Substitutions in a nanobody directed at a YceI-like protein

The target was a lipid/polyisoprenoid-binding YceI-like domain-containing protein from Actinomycetes.

Target sequence: MSVFGDWDVTIKTPIGSLAVSYTFRQTVDGAAGTATYKGETVALQDISIDGDRATWRQSVTKPMRLHLAFDVHVDGDTLSGHSRAGRLPRSAVTGTRRTRP

Starting nanobody, numbered sequentially along the chain: QVQLQESGGGLVQAGGSLRLSCAGSGRTSGIVAMAWFRQAPGKEREFVSSISSLWNLIVYRDSVKGRFTIARDNAANAVYLQMNSLKPEDTAVYYCAALSVDTGRWYWGQGTQVTVSS

The predicted pose of the binder on its target:
């Protein structure tokens, strides 16, 4: 199963855990995606999909410019991997595929 | 490096309020998160609350949710902890901490004493 679809994702960071909704859609040029947290949505950047593996980046907004780098593997209806910001320890990323009602 | 100075501690009766402040100076670029920890005598230091530019994430220890509020003033490079409905078990030295994305390290203030009498 590919990363395309909708996901309920948990990111366990050194400063707390958060629940984020992800979407991945196939496009003519590859892939597009979004992340939604507490009603705010950002577009995913540099999405690369290689079989079960997906990588992408997200920009953190103010007060500083920072990019998060994600690297996950998909196994059916689950995904797992990590994210990294700068020199911080990796944050664990886990997710389950959301079934639409 | 970043230097942190706490203030606002003191003696307060149970049910009262205090507002802690933490001012950052020195190298403050790259600070992605600021947090409050506390340590009571004979106990390990424990997390209280954090505020982060990563996902605009605010976290509270369960025992302080609804009573404490963390806020950050970006212009002042400062973080605050409003502590309401204080209990004797909140008595501790409160430490401000800052996490640098550039070094991967936490930097710590000197601490401020909060004492809650019954």

All structures and outcomes here were computed, and none was tested by experiment.

1. The first round changed nanobody alanine 33 to glutamine. This CDR1 alanine rested against Ile15, in a loop of the target. The result was a large predicted loss, and the starting design remained the baseline. The variant could not be placed reliably on the target. A long, polar side chain probably fitted poorly where a methyl group had met a hydrophobic surface.

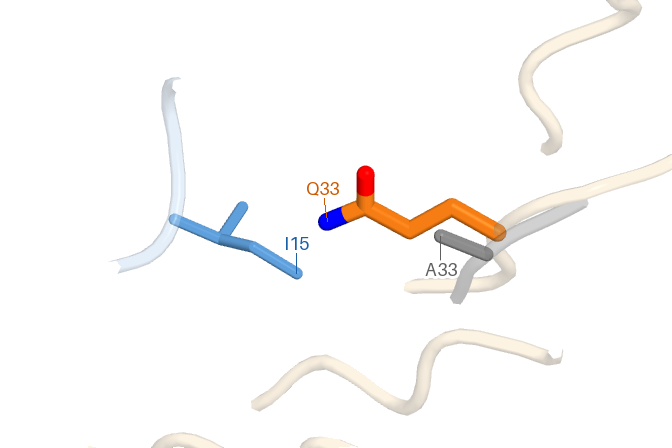
Alanine 33 to glutamine beside target Ile15, with the old side chain in gray, the new one in orange and the target in blue. These views use one predicted model apiece and draw its polar contacts as dashes; the text goes by what most predictions agree on, which may be fewer bonds.

2. In CDR3, serine 100, which only grazed target Leu88, was changed to tyrosine. The prediction was essentially unchanged, so the serine was kept. Tyrosine made little more contact, suggesting that this side chain lay outside the main interface. Nanobody Val32 picked up target Leu88, while Trp55 lost target Gln58 and Val101 lost target Ala85 and Gly86.

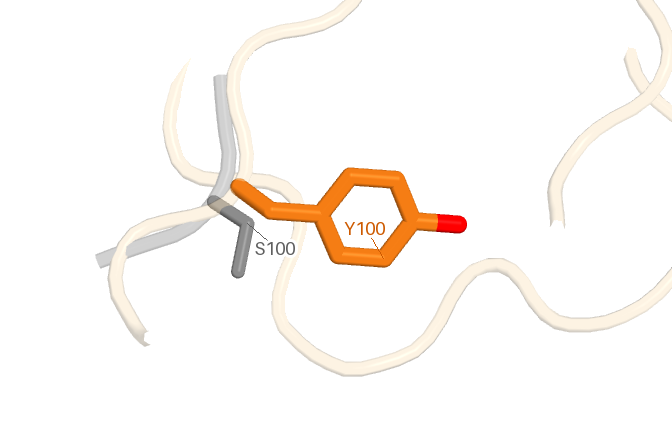
Serine 100 to tyrosine, with no target residue near enough to be drawn.

3. Glycine 104 to glutamine altered a CDR3 residue at the fringe of target Arg87 and Leu88. The variant came out far behind in the prediction and was dropped. No dependable binding arrangement emerged. Glycine takes up little room and permits unusual backbone angles, and the loop may have needed either property.

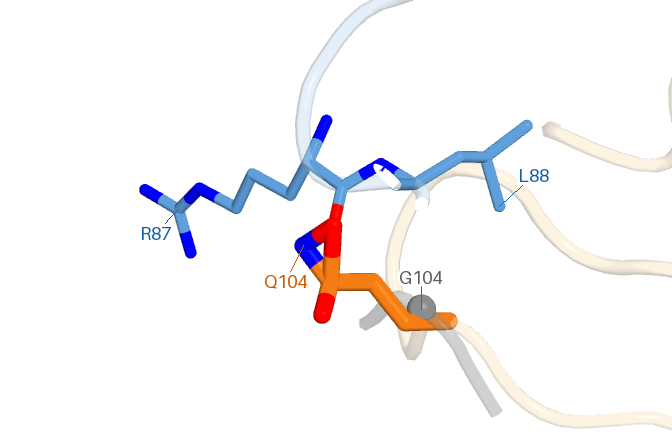
Glycine 104 to glutamine near target Arg87 and Leu88.

4. CDR2 serine 52, in faint contact with target Ile15, was changed to glycine. The variant came out level with the baseline in the prediction and was not retained. Glycine stayed just as marginal to Ile15, although nanobody Trp55 lost target Gln58 and Leu68. The serine hydroxyl apparently contributed little.

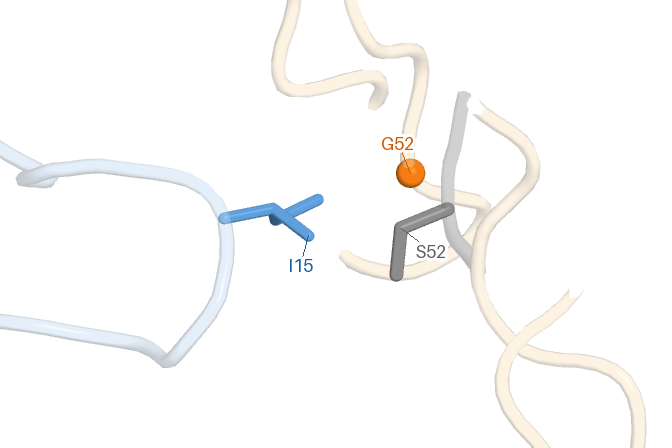
Serine 52 to glycine beside target Ile15.

5. Valine 59 to methionine lengthened a CDR2 side chain that brushed target Ile15 and Gly16. There was no appreciable predicted change, and the baseline stood. Methionine brushed the same residues, so its extra reach seemed to find nothing to fill. Nanobody Leu54 lost its packing with target Leu66, and Trp55 with target Gln58.

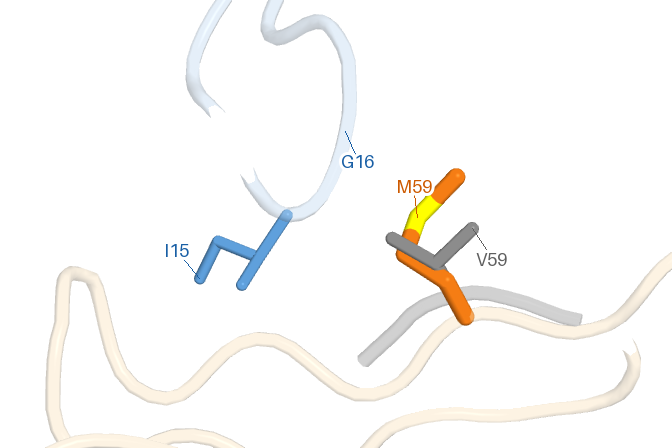
Valine 59 to methionine near target Ile15 and Gly16.

6. This round combined tryptophan 55 to tyrosine and asparagine 56 to glutamine in CDR2 with serine 100 to aspartate in CDR3. Trp55 lay against target Ile11, Leu18, Val20, Ala35, Tyr37, Gln58 and Leu68, whereas Asn56 only skimmed target Glu40 and Lys62, and Ser100 target Leu88. The prediction was about even, and none of the substitutions was kept. Tyr55 packed against Leu18 and Tyr37 and hydrogen-bonded to Gln58, Gln56 had no steady partner, and Asp100 stayed peripheral. Nanobody Val101 lost target Gly86. The hydrogen bond may have offset the smaller ring's reduced packing, though the individual effects could not be separated.

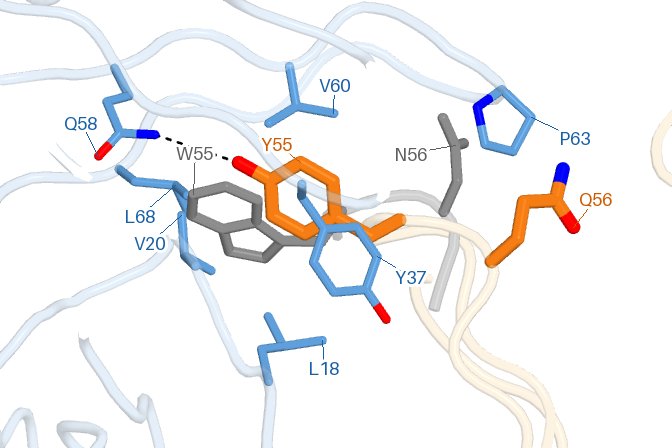
Tryptophan 55 to tyrosine and asparagine 56 to glutamine, with target residues including Leu18, Tyr37 and Gln58.

7. Valine 32 to alanine, leucine 54 to phenylalanine and serine 100 to tyrosine placed a substitution in each CDR. The original residues respectively packed against target Met64, packed against Leu66 and grazed Leu88. This combination gave a predicted loss and was set aside. Phe54 spread across target Ile15, Leu66, Leu68, Ala85 and Leu88, while Ala32 and Tyr100 made only glancing contact. Nanobody Ser53 gained Leu66, and Trp55 lost Leu68. Since Tyr100 alone had been neutral, the cost probably involved reduced packing at position 32 or crowding at position 54.

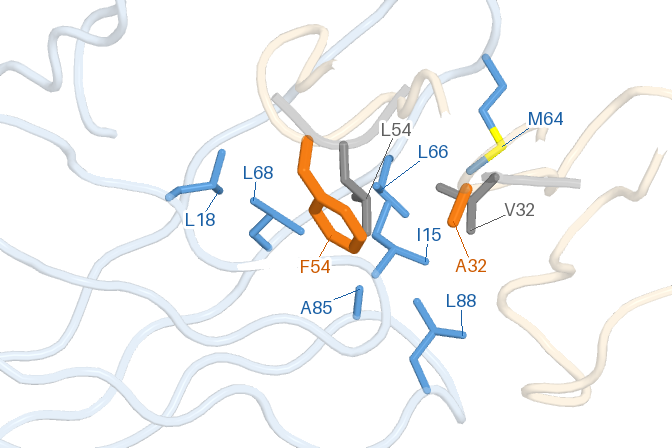
Leucine 54 to phenylalanine and valine 32 to alanine, with target residues including Ile15, Met64, Leu66 and Leu88.

8. Valine 101 of CDR3 was changed to glutamate. The valine nestled against target Leu66, Ala85, Gly86 and Leu88, and its backbone hydrogen-bonded to that of target Arg87. A large predicted loss followed, leaving the baseline in place. The variant had no convincing modelled position on the target. Burying a carboxylate in this nonpolar patch would probably be costly, even with an arginine nearby.

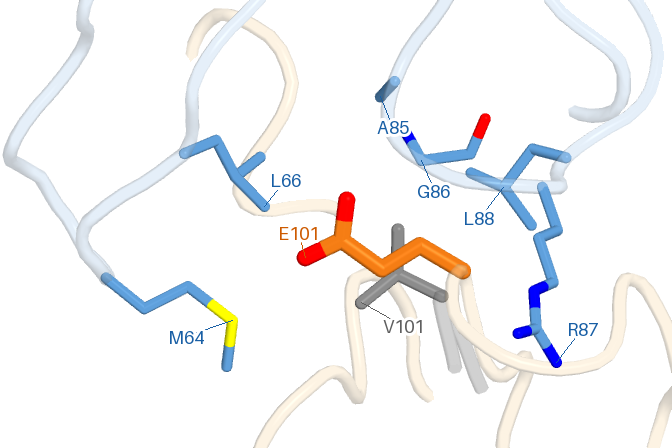
Valine 101 to glutamate among target Met64, Leu66 and Ala85 to Leu88.

9. Leucine 57 to isoleucine reshaped a CDR2 side chain lying on target Ile15 and the following strand at Gly16 and Leu18. The variant came out behind in the prediction and was discarded. Its placement on the target was uncertain. Because the two residues are equal in size and similarly hydrophobic, the likely cause was shape, with isoleucine branching closer to the backbone.

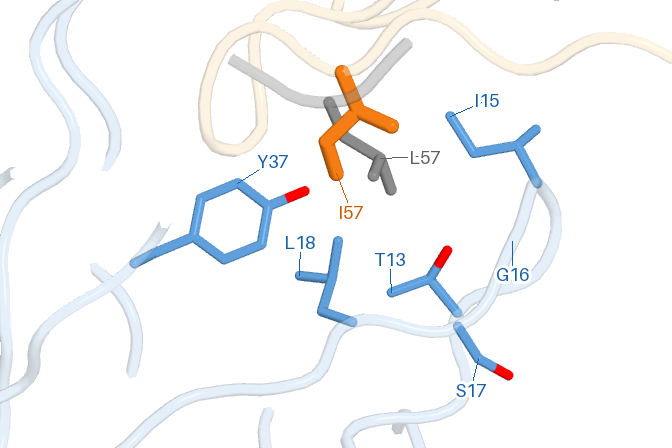
Leucine 57 to isoleucine, with target residues including Ile15, Gly16 and Leu18.

10. CDR3 received serine 100 to arginine, aspartate 102 to glycine and glycine 104 to asparagine. All three original residues lay at the margin of the target loop bearing Arg87 and Leu88. The predicted loss was large, and the baseline was kept. No reliable complex was obtained. Replacing Gly104 was a plausible cause given round 3, but the more positive charge near Arg87 could also have contributed.

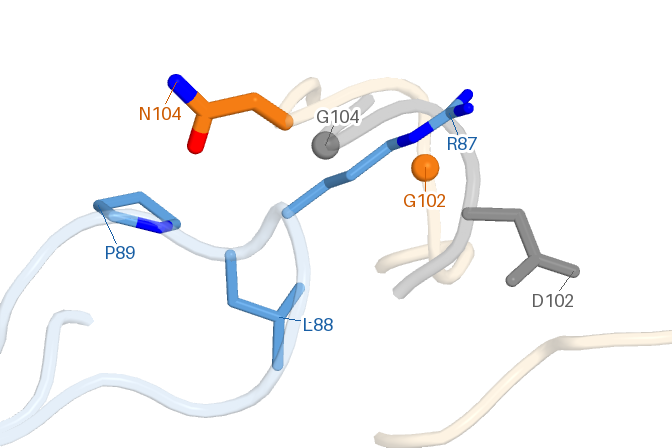
Glycine 104 to asparagine and aspartate 102 to glycine near target Arg87, Leu88 and Pro89.

11. Valine 32 to leucine in CDR1 was combined with leucine 54 to alanine and asparagine 56 to glutamine in CDR2. Val32 had packed against target Met64 and Leu54 against Leu66, while Asn56 had skimmed Glu40 and Lys62. The variant came out ahead in the prediction and became the baseline, carrying all three substitutions. Leu32 reached target Ile15, Ala54 made only light contacts, and Gln56 formed a backbone hydrogen bond to target Lys38. Nanobody Trp55 exchanged target Val20, Gln58 and Leu68 for Thr13 and Ile15, and gained a backbone hydrogen bond to Tyr37. Moving bulk from position 54 to position 32 may have let CDR2 settle differently, but no single substitution could be credited.

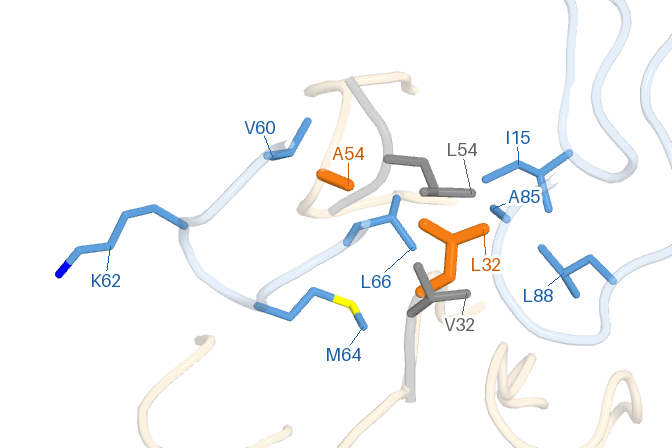
Leucine 54 to alanine and valine 32 to leucine, with target residues including Ile15, Met64 and Leu66.

12. The next round joined tryptophan 55 to glycine, valine 101 to isoleucine and glycine 104 to valine. Trp55 now lay against target Thr13, Ile15, Leu18, Tyr37 and Leu66. Val101 packed against target Leu66 and Leu88 and bonded to the Arg87 backbone, and Gly104 grazed that same loop. In the prediction this variant fell far behind, and it was not kept. It found no trustworthy binding arrangement. Removing the large ring and replacing Gly104 were both plausible causes, leaving the effect of Ile101 unresolved.

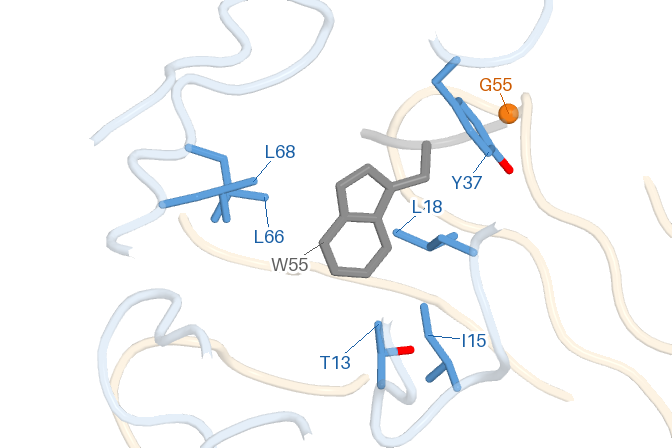
Tryptophan 55 to glycine, overlaid on the earlier design's pose, with target residues including Ile15, Leu18, Tyr37 and Leu66.

13. Valine 101 to isoleucine was then tested alone, at the CDR3 position touching target Leu66, Arg87 and Leu88. It produced a predicted gain and entered the baseline. Ile101 preserved the packing and the backbone hydrogen bond, and also reached target Ala85 and Gly86. Nanobody Gln56 traded its hydrogen bond to target Lys38 for packing, and Trp55 ceased packing against target Tyr37. The extra carbon probably filled the nonpolar patch more completely, consistent with the loss seen for glutamate.

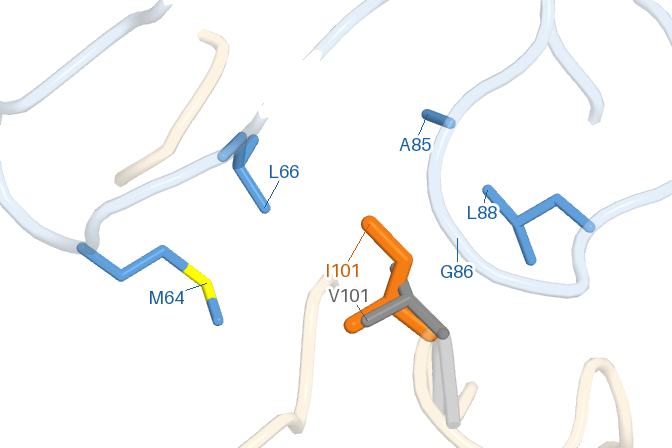
Valine 101 to isoleucine among target Met64, Leu66, Ala85, Gly86 and Leu88.

14. Glycine 104, at the edge of target Arg87 and Leu88, was changed to glutamate. The outcome was a large predicted loss, and the glycine stayed. The complex could not be modelled with confidence. Any attraction to Arg87 was evidently insufficient, and the similar result with uncharged glutamine pointed to space or backbone geometry more than charge.

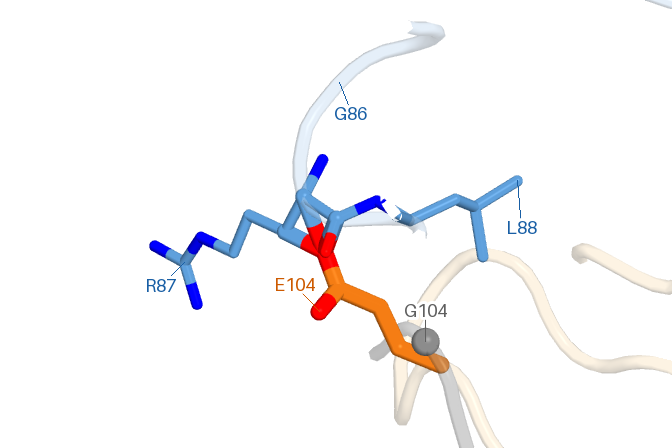
Glycine 104 to glutamate beside target Gly86, Arg87 and Leu88.

15. Glycine 30 to arginine and isoleucine 31 to leucine, both in CDR1, accompanied glycine 104 to tyrosine. The CDR1 residues lightly touched target Met64, and Gly104 bordered Arg87 and Leu88. The variant came out far behind the baseline in the prediction and was abandoned. With no reliable placement, the CDR1 substitutions could not be judged, since losing Gly104 might alone have explained the result.

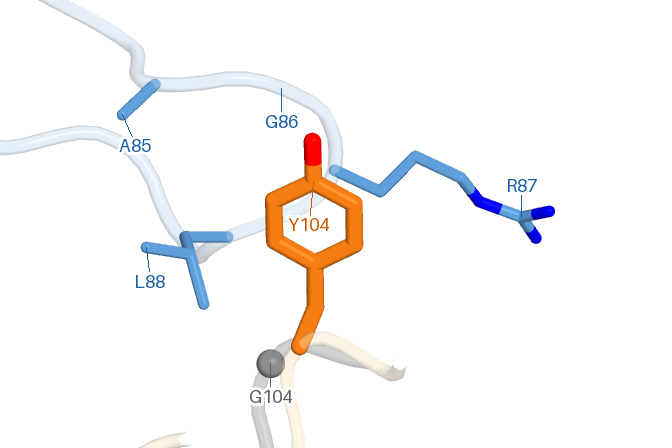
Glycine 104 to tyrosine beside target Ala85 to Leu88.

16. Leucine 57 to alanine shortened the CDR2 side chain that, in this baseline, packed against target Gly16. The prediction showed a large loss, so leucine was retained. The variant lacked a well-defined position on the target. Glycine leaves a strand's backbone exposed, and leucine probably covered this surface in a way that neither the short alanine nor the differently branched isoleucine could.

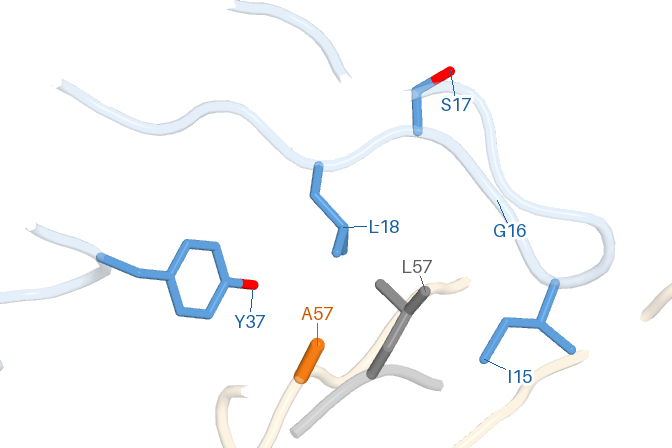
Leucine 57 to alanine near target Ile15 to Leu18 and Tyr37.

17. Tryptophan 55 to tyrosine was made on its own. The CDR2 tryptophan packed against target Ile15, Leu18 and Leu66, with a backbone hydrogen bond to Tyr37. Tyrosine came out ahead in the prediction and was carried into the baseline. It kept these interactions and added target Thr13. The smaller ring may have suited the site as rearranged in round 11, which could explain why it brought no net gain alongside different neighbors in round 6.

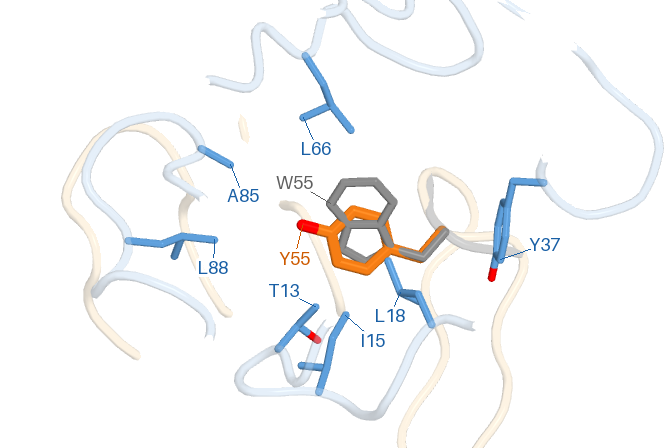
Tryptophan 55 to tyrosine, with target residues including Thr13, Ile15, Leu18, Tyr37 and Leu66.

18. Leucine 32 to methionine, tyrosine 55 to threonine and leucine 57 to methionine were introduced together. Leu32 contacted target Ile15 and Leu66, Tyr55 sat among target Thr13, Ile15, Leu18, Tyr37 and Leu66, and Leu57 covered target Gly16. A large predicted loss left the baseline unchanged. No credible complex emerged. Threonine probably could not fill the ring's space, and the flexible methionines may have fitted less snugly, but their contributions were not separable.

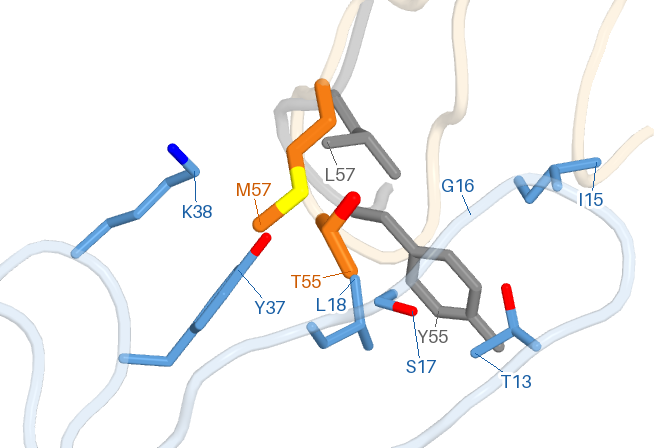
Tyrosine 55 to threonine and leucine 57 to methionine, overlaid on the earlier design's pose, with target residues including Ile15, Gly16, Leu18 and Tyr37.

The best design overall was that of round 17, carrying Leu32, Ala54, Tyr55, Gln56 and Ile101. It showed a large predicted gain over the starting nanobody, with moderate confidence in its modelled interface.

Final sequence: QVQLQESGGGLVQAGGSLRLSCAGSGRTSGILAMAWFRQAPGKEREFVSSISSAYQLIVYRDSVKGRFTIARDNAANAVYLQMNSLKPEDTAVYYCAALSIDTGRWYWGQGTQVTVSS

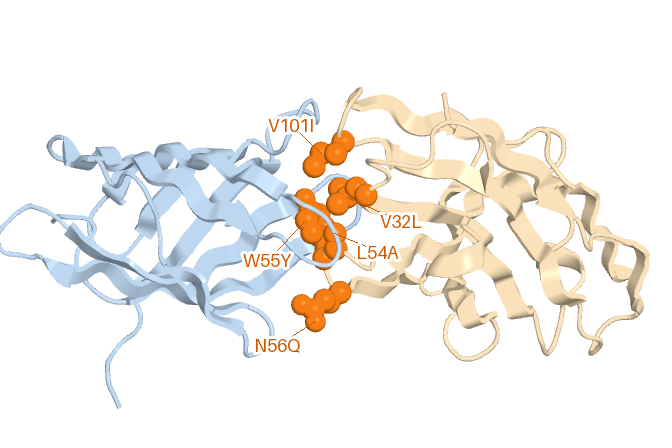
The final complex, with the target in pale blue, the nanobody in pale orange and the substituted side chains as orange spheres.

For this target, the predictions favored closely fitted, largely hydrophobic packing supported by backbone hydrogen bonds. Target Ile15 was central, meeting nanobody Leu32, Ala33, Tyr55 and Trp106. Nanobody position 55 favored an aromatic ring, ultimately tyrosine, against target Thr13, Ile15, Leu18 and Leu66, with a backbone hydrogen bond to Tyr37. Position 57 favored leucine over target Gly16. Position 101 favored a branched nonpolar residue, with isoleucine ahead of valine, against target Ala85 and Leu88 and bonded to the Arg87 backbone, while nanobody Leu99 also covered Leu88. Leu32, Ala54 and Gln56 were supported only as a set, with the latter two resting on target Met64 and Lys38 respectively.

The predictions argued against a long polar residue at nanobody position 33, a negative charge at 101, and shortening or rebranching Leu57. Variants lacking a ring at 55 also fell far behind, though always with other substitutions present. The substitutions tested singly at peripheral positions 52, 59 and 100 made little difference. Sparse contact did not guarantee tolerance, however, because every variant that replaced Gly104 showed a large predicted loss.